# Editing a minibinder against a Paracoccus META domain-containing protein

The target is a META domain-containing protein from Paracoccus: MIRPAAIAATALLGLAACEPAATANATVEGNVPLESYYMVGIGQDAAPERNMAIRFTENQIIGSGPCNSFTATNAATLPAIQVSSFVPTAAPCNESALEQRFFNAMRQATSADYSGGVLLVKGPTYMQFEPGRPL

The starting binder has this sequence: GPSYSELFKLVRELVKALNKGDEEKVEEISAEIAKKFGPIIFSSERMNELIKDFLEGMGVEDPEELMRYLKELKKRYENQ

Modelled complex:
Amino acid sequence: MIRPAAIAATALLGLAACEPAATANATVEGNVPLESYYMVGIGQDAAPERNMAIRFTENQIIGSGPCNSFTATNAATLPAIQVSSFVPTAAPCNESALEQRFFNAMRQATSADYSGGVLLVKGPTYMQFEPGRPL
Amino acid sequence: GPSYSELFKLVRELVKALNKGDEEKVEEISAEIAKKFGPIIFSSERMNELIKDFLEGMGVEDPEELMRYLKELKKRYENQ
Repeated sequence: MIRPAAIAATALLGLAACEPAATANATVEGNVPLESYYMVGIGQDAAPERNMAIRFTENQIIGSGPCNSFTATNAATLPAIQVSSFVPTAAPCNESALEQRFFNAMRQATSADYSGGVLLVKGPTYMQFEPGRPL
Repeated sequence: GPSYSELFKLVRELVKALNKGDEEKVEEISAEIAKKFGPIIFSSERMNELIKDFLEGMGVEDPEELMRYLKELKKRYENQ
């Protein structure tokens, strides 16, 4: 008939609400979570295959398509985007038109706008993303 | 509940229908947006502005007119 664990657990629950792993991985810059996003649309076209994605770090945008990937340097501070370096891979790609549009749109991106689980990457071509990993 | 990703998917389809002049499809998609997402769009200034920016980015001539139309449809479904 001992209940000392309830008191100790209560104190630790306060600290556990700030779970270090979630806090360490849940970085936000300019209201944009620094996590992975998969594309659901580009311009007026759907991207239904969940095979084009980006991830933000403090100063980089790392992207992947069905064939190739890229690393871009963002010279601005989120939510502003100014791509100063764009380094793609060059794998052969049979269905490359949408990936090329994606990469070109990312080169020209000017801002990110995140609200309600939707990321809108703005520029001459608008792209829509959702949080999550590509397939 | 309905997701914001579904909302933006429907907005893309609405713009495609507008560009094709497919009035029946425009009415169908607009009704679905207003019914499913009307409260979300029009109770949040941030979401309202994000949709207008999205419409502008897709080349819609008058995003405000389209938003007014959706708002009137929303009122219709709230009264039903």

All structures and effects here are computed, by comparing predicted interfaces, and none is measured.

## The faces of helices 1 and 3

Does Phe8Gln + Met58Leu give the target a stronger partner than the parent, our starting design? No, a weaker one is predicted. In the parent, Phe8 on helix 1 rests on the target's strand residues Val118 and Gln128, while Met58 on helix 3 lies against the target's loop at Gly43 and Gln44, hydrogen-bonding to the latter through its backbone. The mutant has no reliable docked structure. Replacing a ring with a polar amide may uncover a hydrophobic patch, though either edit could be responsible.

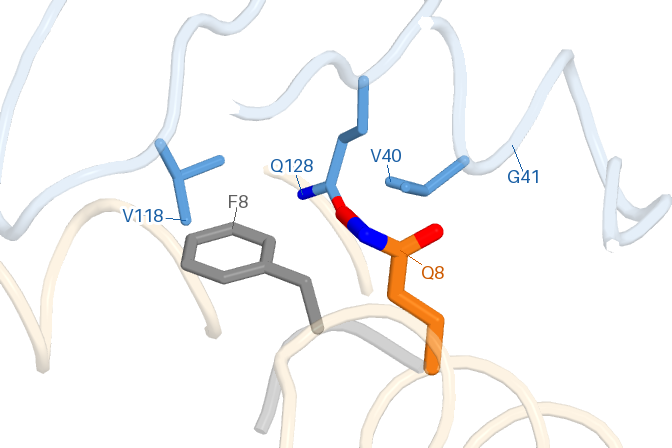
Phe8Gln near target Val118 and Gln128, with the old side chain gray, the new one orange and target residues blue. These views use one predicted model apiece and draw its polar contacts as dashes; a bond that most other predictions lack is treated as absent in the text.

Does Phe8Lys + Arg12Asn make the binder less effective? Yes, less effective in the prediction. The parent's Arg12, a turn beyond Phe8, hydrogen-bonds to the target's Val40 backbone and Gln128 and leans on its Gln44. Asparagine is probably too short to span these partners, and lysine brings a charge to a hydrophobic spot. The mutant cannot be placed with confidence.

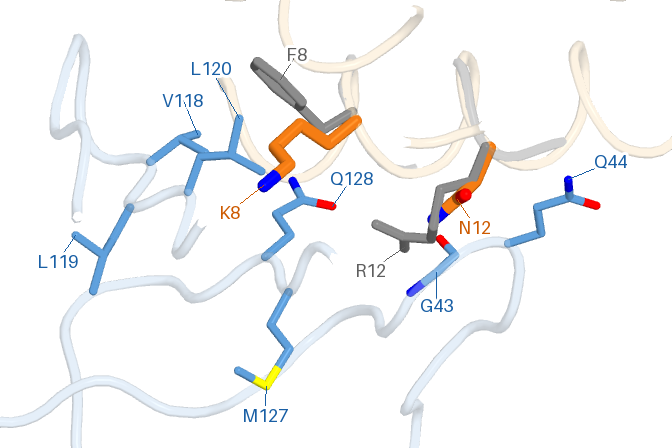
Phe8Lys + Arg12Asn laid onto the parent's pose, near target Gln44, Val118 and Gln128.

If we made Gly57Ala + Met58Arg, would binding suffer? Yes, it is predicted to. The binder's Gly57, on helix 3, only grazes target Tyr126. Alanine adds bulk there, and arginine puts a charge where methionine lay against the loop. Either might disturb the fit, but the docking is too uncertain to say which.

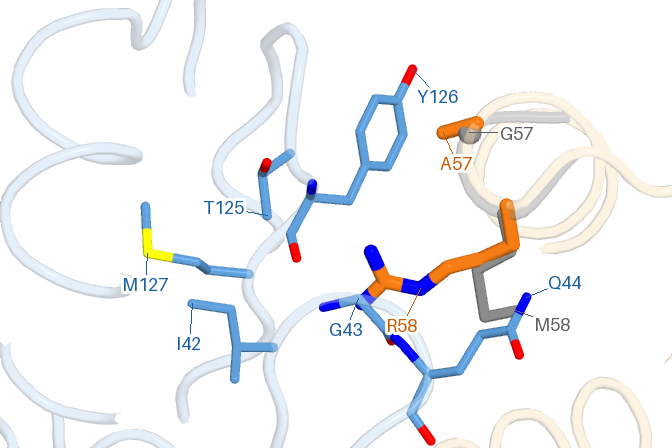
Gly57Ala + Met58Arg laid onto the parent's pose, near target Gly43, Gln44 and Tyr126.

Can Phe54Leu + Gly57Ile offer the target a stronger partner? No, the model gives a weaker one, with no dependable pose. The parent's Phe54, on helix 3, covers target Leu120. Leucine keeps that position hydrophobic, whereas isoleucine in place of glycine is a large addition that may crowd target Tyr126.

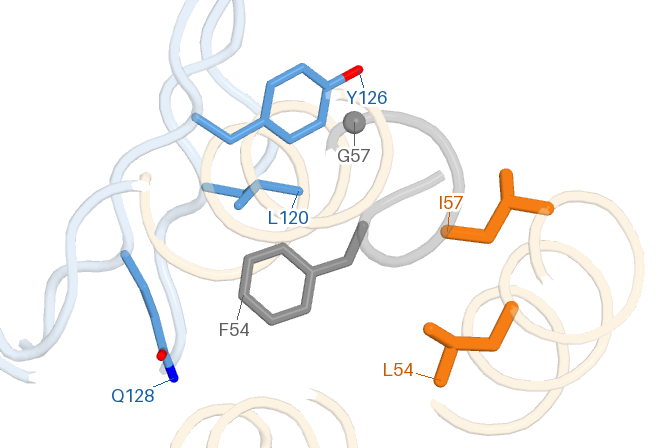
Phe54Leu + Gly57Ile laid onto the parent's pose, beside target Leu120, Tyr126 and Gln128.

Is the binder less effective with Arg12Glu + Phe54Val? Yes, by prediction it is, and its placement is again uncertain. Glutamate cannot donate the hydrogen bonds that arginine offers the target, and valine has much less surface to lay on target Leu120. Both helices probably lose some grip.

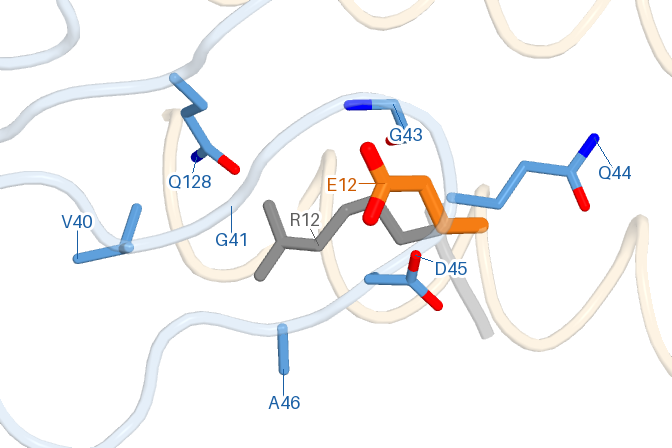
Arg12Glu laid onto the parent's pose, among target Val40, Gln44 and Gln128.

## The polar rim and its neighbors

Would binding suffer with Lys9Tyr + Asp53Gln? Yes, predicted binding suffers. The binder's Lys9, on helix 1, has no lasting contact with the target. Its Asp53, on helix 3, forms a salt bridge with target Lys122 while sitting near the like-charged Asp113. Neutral glutamine would remove both attraction and repulsion. The mutant docks unconvincingly, so perhaps the bridge matters more, though the tyrosine could also contribute.

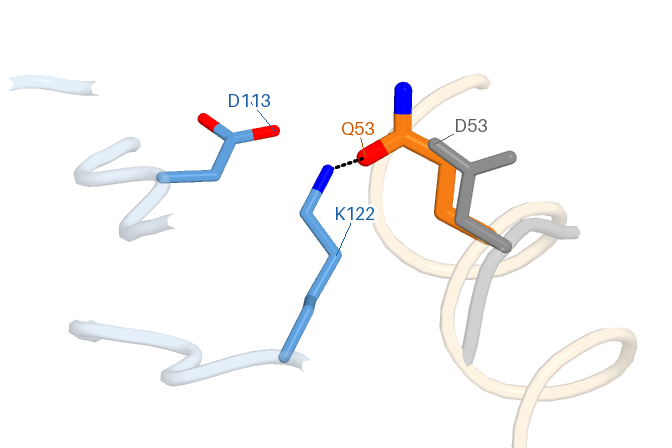
Asp53Gln beside target Asp113 and Lys122.

Does Lys9Met + Phe54Leu give the target a stronger partner? No, a roughly equivalent one is predicted, so the parent stays. Met9 remains out of contact, Leu54 rests on target Gln128 instead of Leu120, and the binder's Lys16 leaves target Gln44. Since leucine is tolerated here, Gly57Ile becomes the likelier cause of the earlier loss with Phe54Leu.

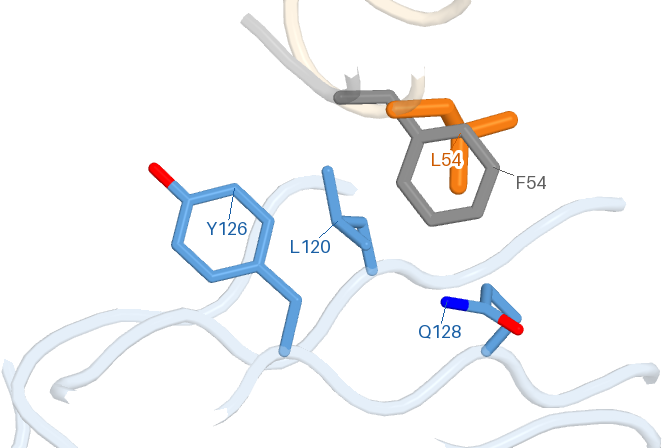
Phe54Leu near target Leu120, Tyr126 and Gln128.

Does Arg12His + Lys16Met render the binder less effective? Yes, the model finds it less effective and cannot settle on a pose. Both original helix 1 side chains lie against target Gln44. Histidine can hydrogen-bond but lacks arginine's reach, and methionine removes a positive charge near a loop that carries target Asp45.

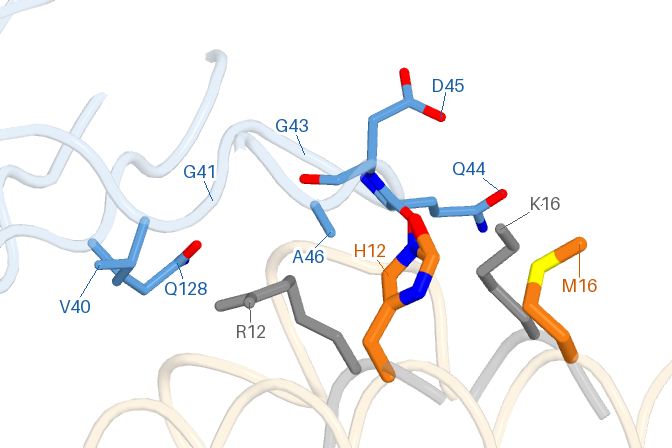
Arg12His + Lys16Met near target Val40, Gln44, Asp45 and Gln128.

## Along the target's strands and loops

If Lys9Arg + Leu50Arg were made, would binding suffer? No, it is predicted to improve greatly. The parent's Leu50, on helix 3, packs against target Asp113 and Leu120. Arg50 instead forms a salt bridge with Asp113, rests on Ser115 and hydrogen-bonds to the backbones of Asp113, Ser115 and Val118. Elsewhere, the binder's Phe8 gains target Leu120, its Asp53 hydrogen-bonds to target Tyr126, and its Tyr4 trades packing on target Val118 for a backbone hydrogen bond with Gly116.

Arg9 makes no steady contact, so the gain probably comes from Arg50, whose guanidinium suits an acidic residue surrounded by backbone oxygens. Both edits are carried into the new parent.

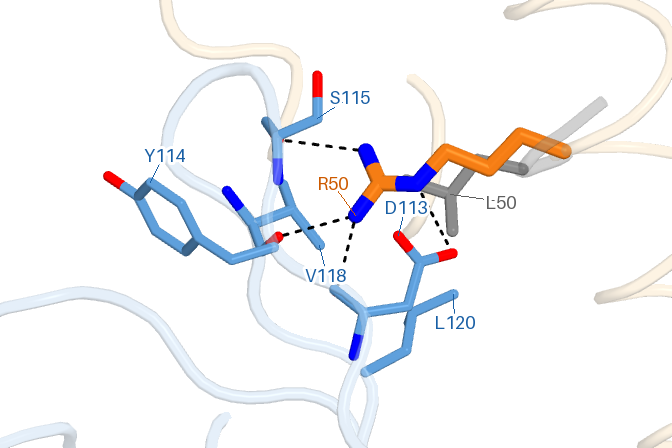
Leu50Arg beside target Asp113, Ser115, Val118 and Leu120.

Does Arg12Asn + Asn19Glu give the target a stronger partner than this parent? No, a far weaker one is predicted, without a trustworthy pose. Besides making its hydrogen bonds, the parent's Arg12 now lies along target Gly41, Gly43 and Gln44, a stretch that asparagine is unlikely to cover. Farther along helix 1, glutamate replaces an amide that hydrogen-bonds to Gln44 and adds negative charge near the target's acidic loop.

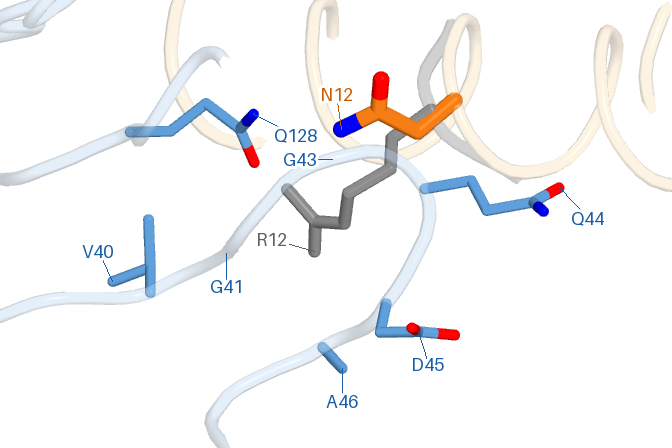
Arg12Asn laid onto the parent's pose, near target Val40, Gly41, Gly43, Gln44 and Gln128.

Is the binder less effective with Tyr4Gln + Met58Leu? No, it is predicted to be more effective, and both edits pass into the new parent. Early in helix 1, Gln4 packs on target Gly116, where Tyr4 made a backbone hydrogen bond. Leu58 rests on target Gly43 as methionine did. These contacts do not explain the gain, and neither edit can claim it alone. Still, the result points toward Phe8Gln as the trouble in our first mutant, which also had Leu58.

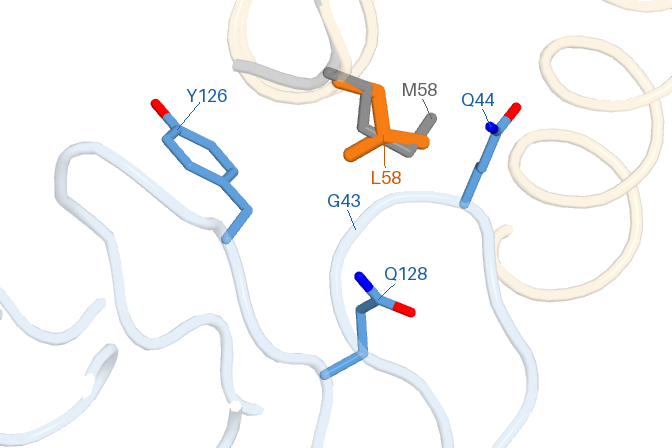
Met58Leu near target Gly43, Gln44, Tyr126 and Gln128.

Would Asn19Met + Phe54Met hurt binding? Yes, in the model it does. Met19 still touches target Gln44 but loses the hydrogen bond. Met54 keeps the ring's contacts with target Tyr126 and Gln128 but misses Leu120. Other contacts shift too, including a new salt bridge from the binder's Arg46 to target Asp113, which apparently cannot make up for the losses.

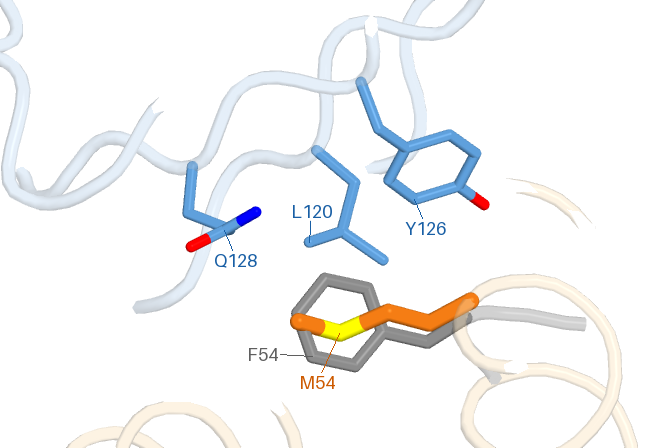
Phe54Met beside target Leu120, Tyr126 and Gln128.

## Helix 2 and helix 3

Can we expect a stronger partner from Ile40Leu + Ser43Glu? No, the prediction is about the same, and we keep the parent. Both binder positions lie on helix 2 and have no steady target contact before or after, which probably explains why even an added charge matters so little.

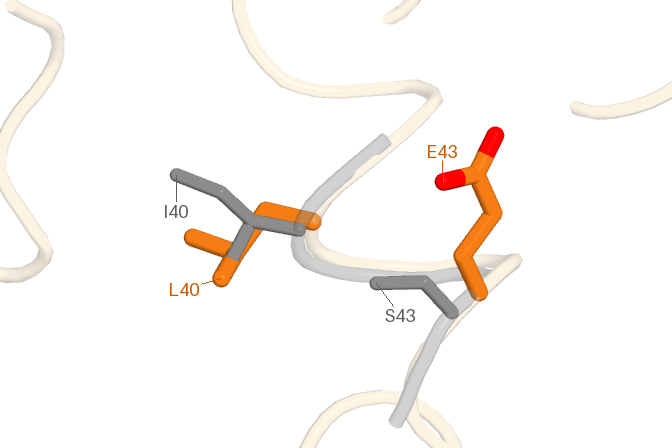
Ile40Leu + Ser43Glu, with no target residue close enough to be drawn.

Does Arg46Tyr + Phe54Val make the binder less effective? Yes, far less, according to the model. On helix 3, Arg46 only brushes target Ser115, whereas Tyr46 packs on it and hydrogen-bonds to Asp113. Val54, however, retains target Leu120 and Tyr126 without reaching Gln128, and the binder's Asp53 loses its hold on Tyr126. A small, branched valine may support this patch poorly, although the tyrosine could share the blame.

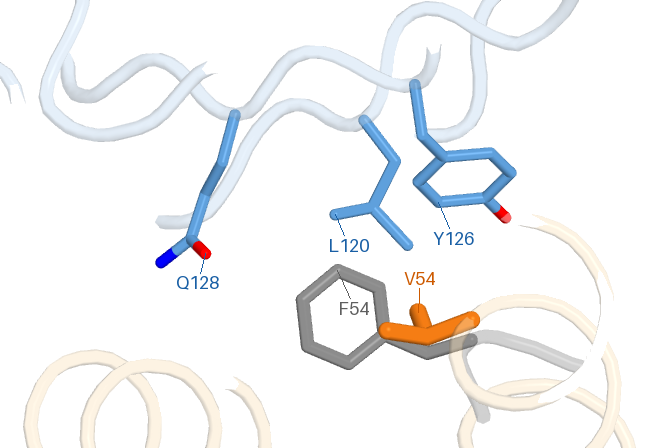
Phe54Val near target Leu120, Tyr126 and Gln128.

## Around target Val118, Leu120 and Gly43

If we made Phe8Met + Arg50Lys, would binding suffer? Yes, and the predicted loss is large. Met8 touches target Val118 and Leu120, as the ring did. Lys50 hydrogen-bonds to target Ser115 and the Val118 backbone and packs on Leu120, but loses both the salt bridge and the backbone bond to Asp113. Positive charge alone seems insufficient, perhaps because lysine's amine cannot span what a broad guanidinium can. Thinner packing from Met8 may add to the cost.

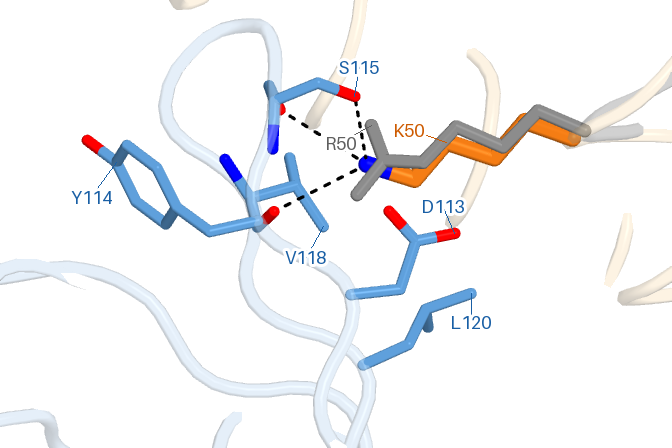
Arg50Lys beside target Asp113, Ser115, Val118 and Leu120.

Does Phe8Asn + Val15Thr give the target a stronger partner? No, a much weaker one is predicted, with no reliable placement. The binder's Val15, on helix 1, scarcely meets target Gln44, and threonine is similar in size. Suspicion therefore falls on Asn8, a small polar residue facing hydrophobic Val118 and Leu120 on the target.

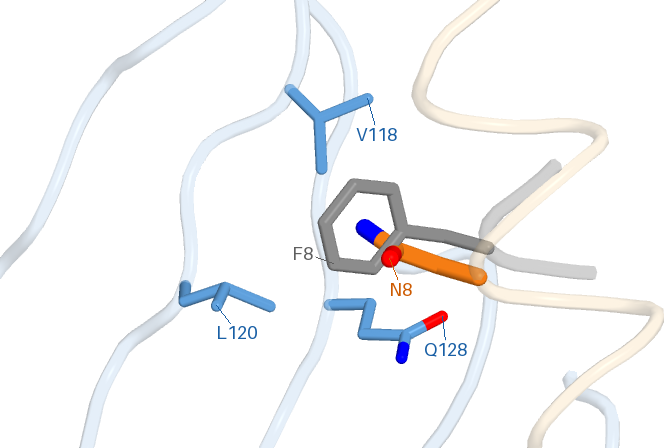
Phe8Asn near target Val118, Leu120 and Gln128.

Is the binder less effective with Arg50Gln + Leu58Met? Yes, the prediction is much poorer. Gln50 keeps a hydrogen bond to the target's Asp113 backbone and touches Leu120, but gives up the salt bridge and the bonds to Ser115 and Val118. Met58 rests on target Gln44 instead of Gly43. The binder's Arg46 takes up a bridge to Asp113, while its Asp53 leaves target Tyr126. Because methionine occupied position 58 during the earlier large gain, losing Arg50 is the likelier cause.

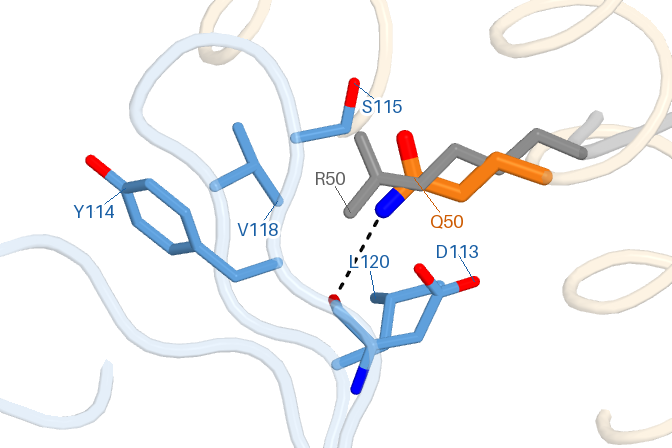
Arg50Gln beside target Asp113, Ser115, Val118 and Leu120.

Would binding suffer under Arg12Ser + Arg50Glu? Yes, severely in the prediction, and no convincing pose emerges. Serine is too short to replace an arginine that runs along the target from Val40 to Asp45 and also reaches Gln128. Glu50 would face target Asp113 with a like charge and could not donate hydrogen bonds to the nearby backbone.

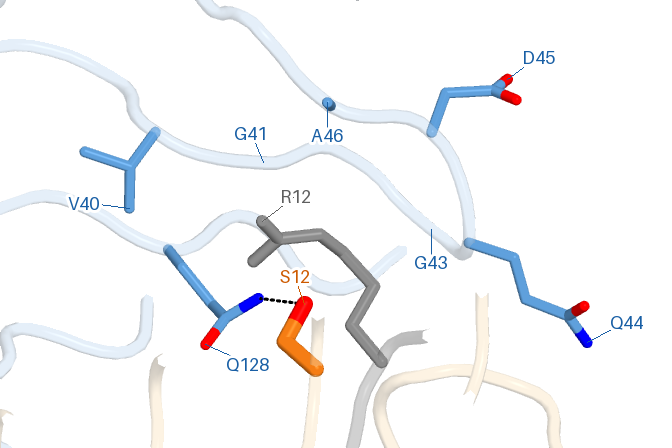
Arg12Ser near target Val40, Gly41, Gly43, Gln44, Asp45 and Gln128.

Does Gly57Ala + Leu58Lys offer the target a stronger partner? No, a far weaker one is predicted, and it docks differently. The parent's Gly57 skims target Tyr126 and its Leu58 sits on Gly43, but neither replacement keeps a steady contact. As with Gly57Ala + Met58Arg, added bulk, added charge or both may unseat this end of helix 3.

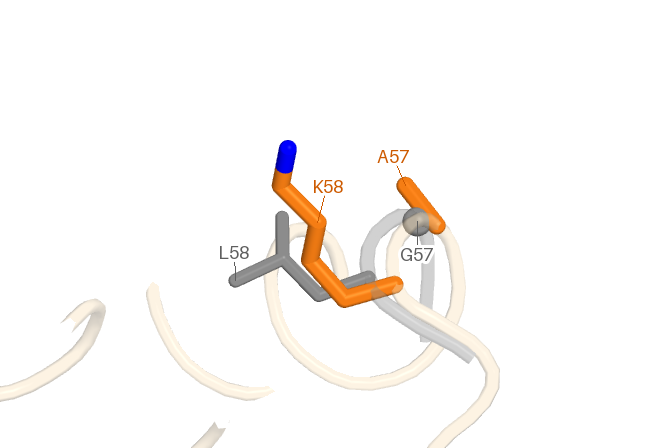
Gly57Ala + Leu58Lys with the old binder laid onto the new pose, and no target residue close enough to be drawn.

## The whole interface

The best design carries Tyr4Gln + Lys9Arg + Leu50Arg + Met58Leu. It is predicted to bind far better than the start, with a confidently modelled interface: GPSQSELFRLVRELVKALNKGDEEKVEEISAEIAKKFGPIIFSSERMNERIKDFLEGLGVEDPEELMRYLKELKKRYENQ

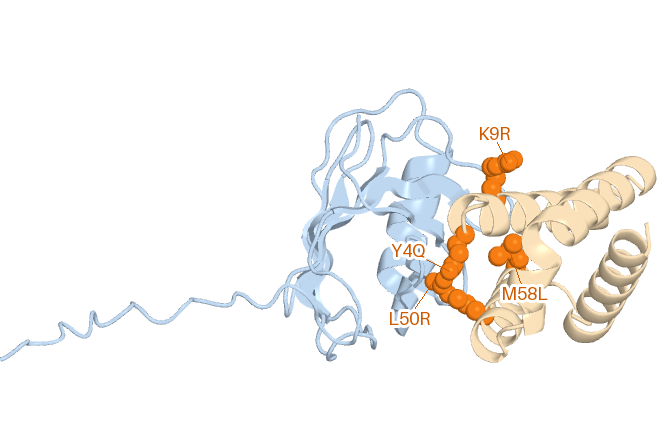
The final complex, with the target pale blue, the binder pale orange and side chains that differ from the start as orange spheres.

What, then, does this target want? The predictions favor an arginine on each contacting helix. The binder's Arg50 pairs with target Asp113 and the surrounding backbone, while its Arg12 links the target's Val40 backbone, Gln44 loop and Gln128. They also favor large hydrophobic side chains over the target's strands: Phe8 on Val118 and Leu120, and Phe54 on Leu120, Tyr126 and Gln128. Leucine is tolerated at position 54 in the starting background.

At the rim, the favored binder has Asp53 facing target Lys122 and Tyr126, Lys16 bridging to Asp45, Asn19 hydrogen-bonding to Gln44, Gln4 against Gly116 and Leu58 on Gly43. Binder positions 9, 40 and 43 make no steady contact and appear more forgiving.

The predictions argue against replacing Arg12 or Arg50, putting polar residues at position 8, shrinking position 54 to valine, enlarging Gly57 or placing positive charge at position 58. Since every mutant carries paired edits, each of these preferences remains an inference.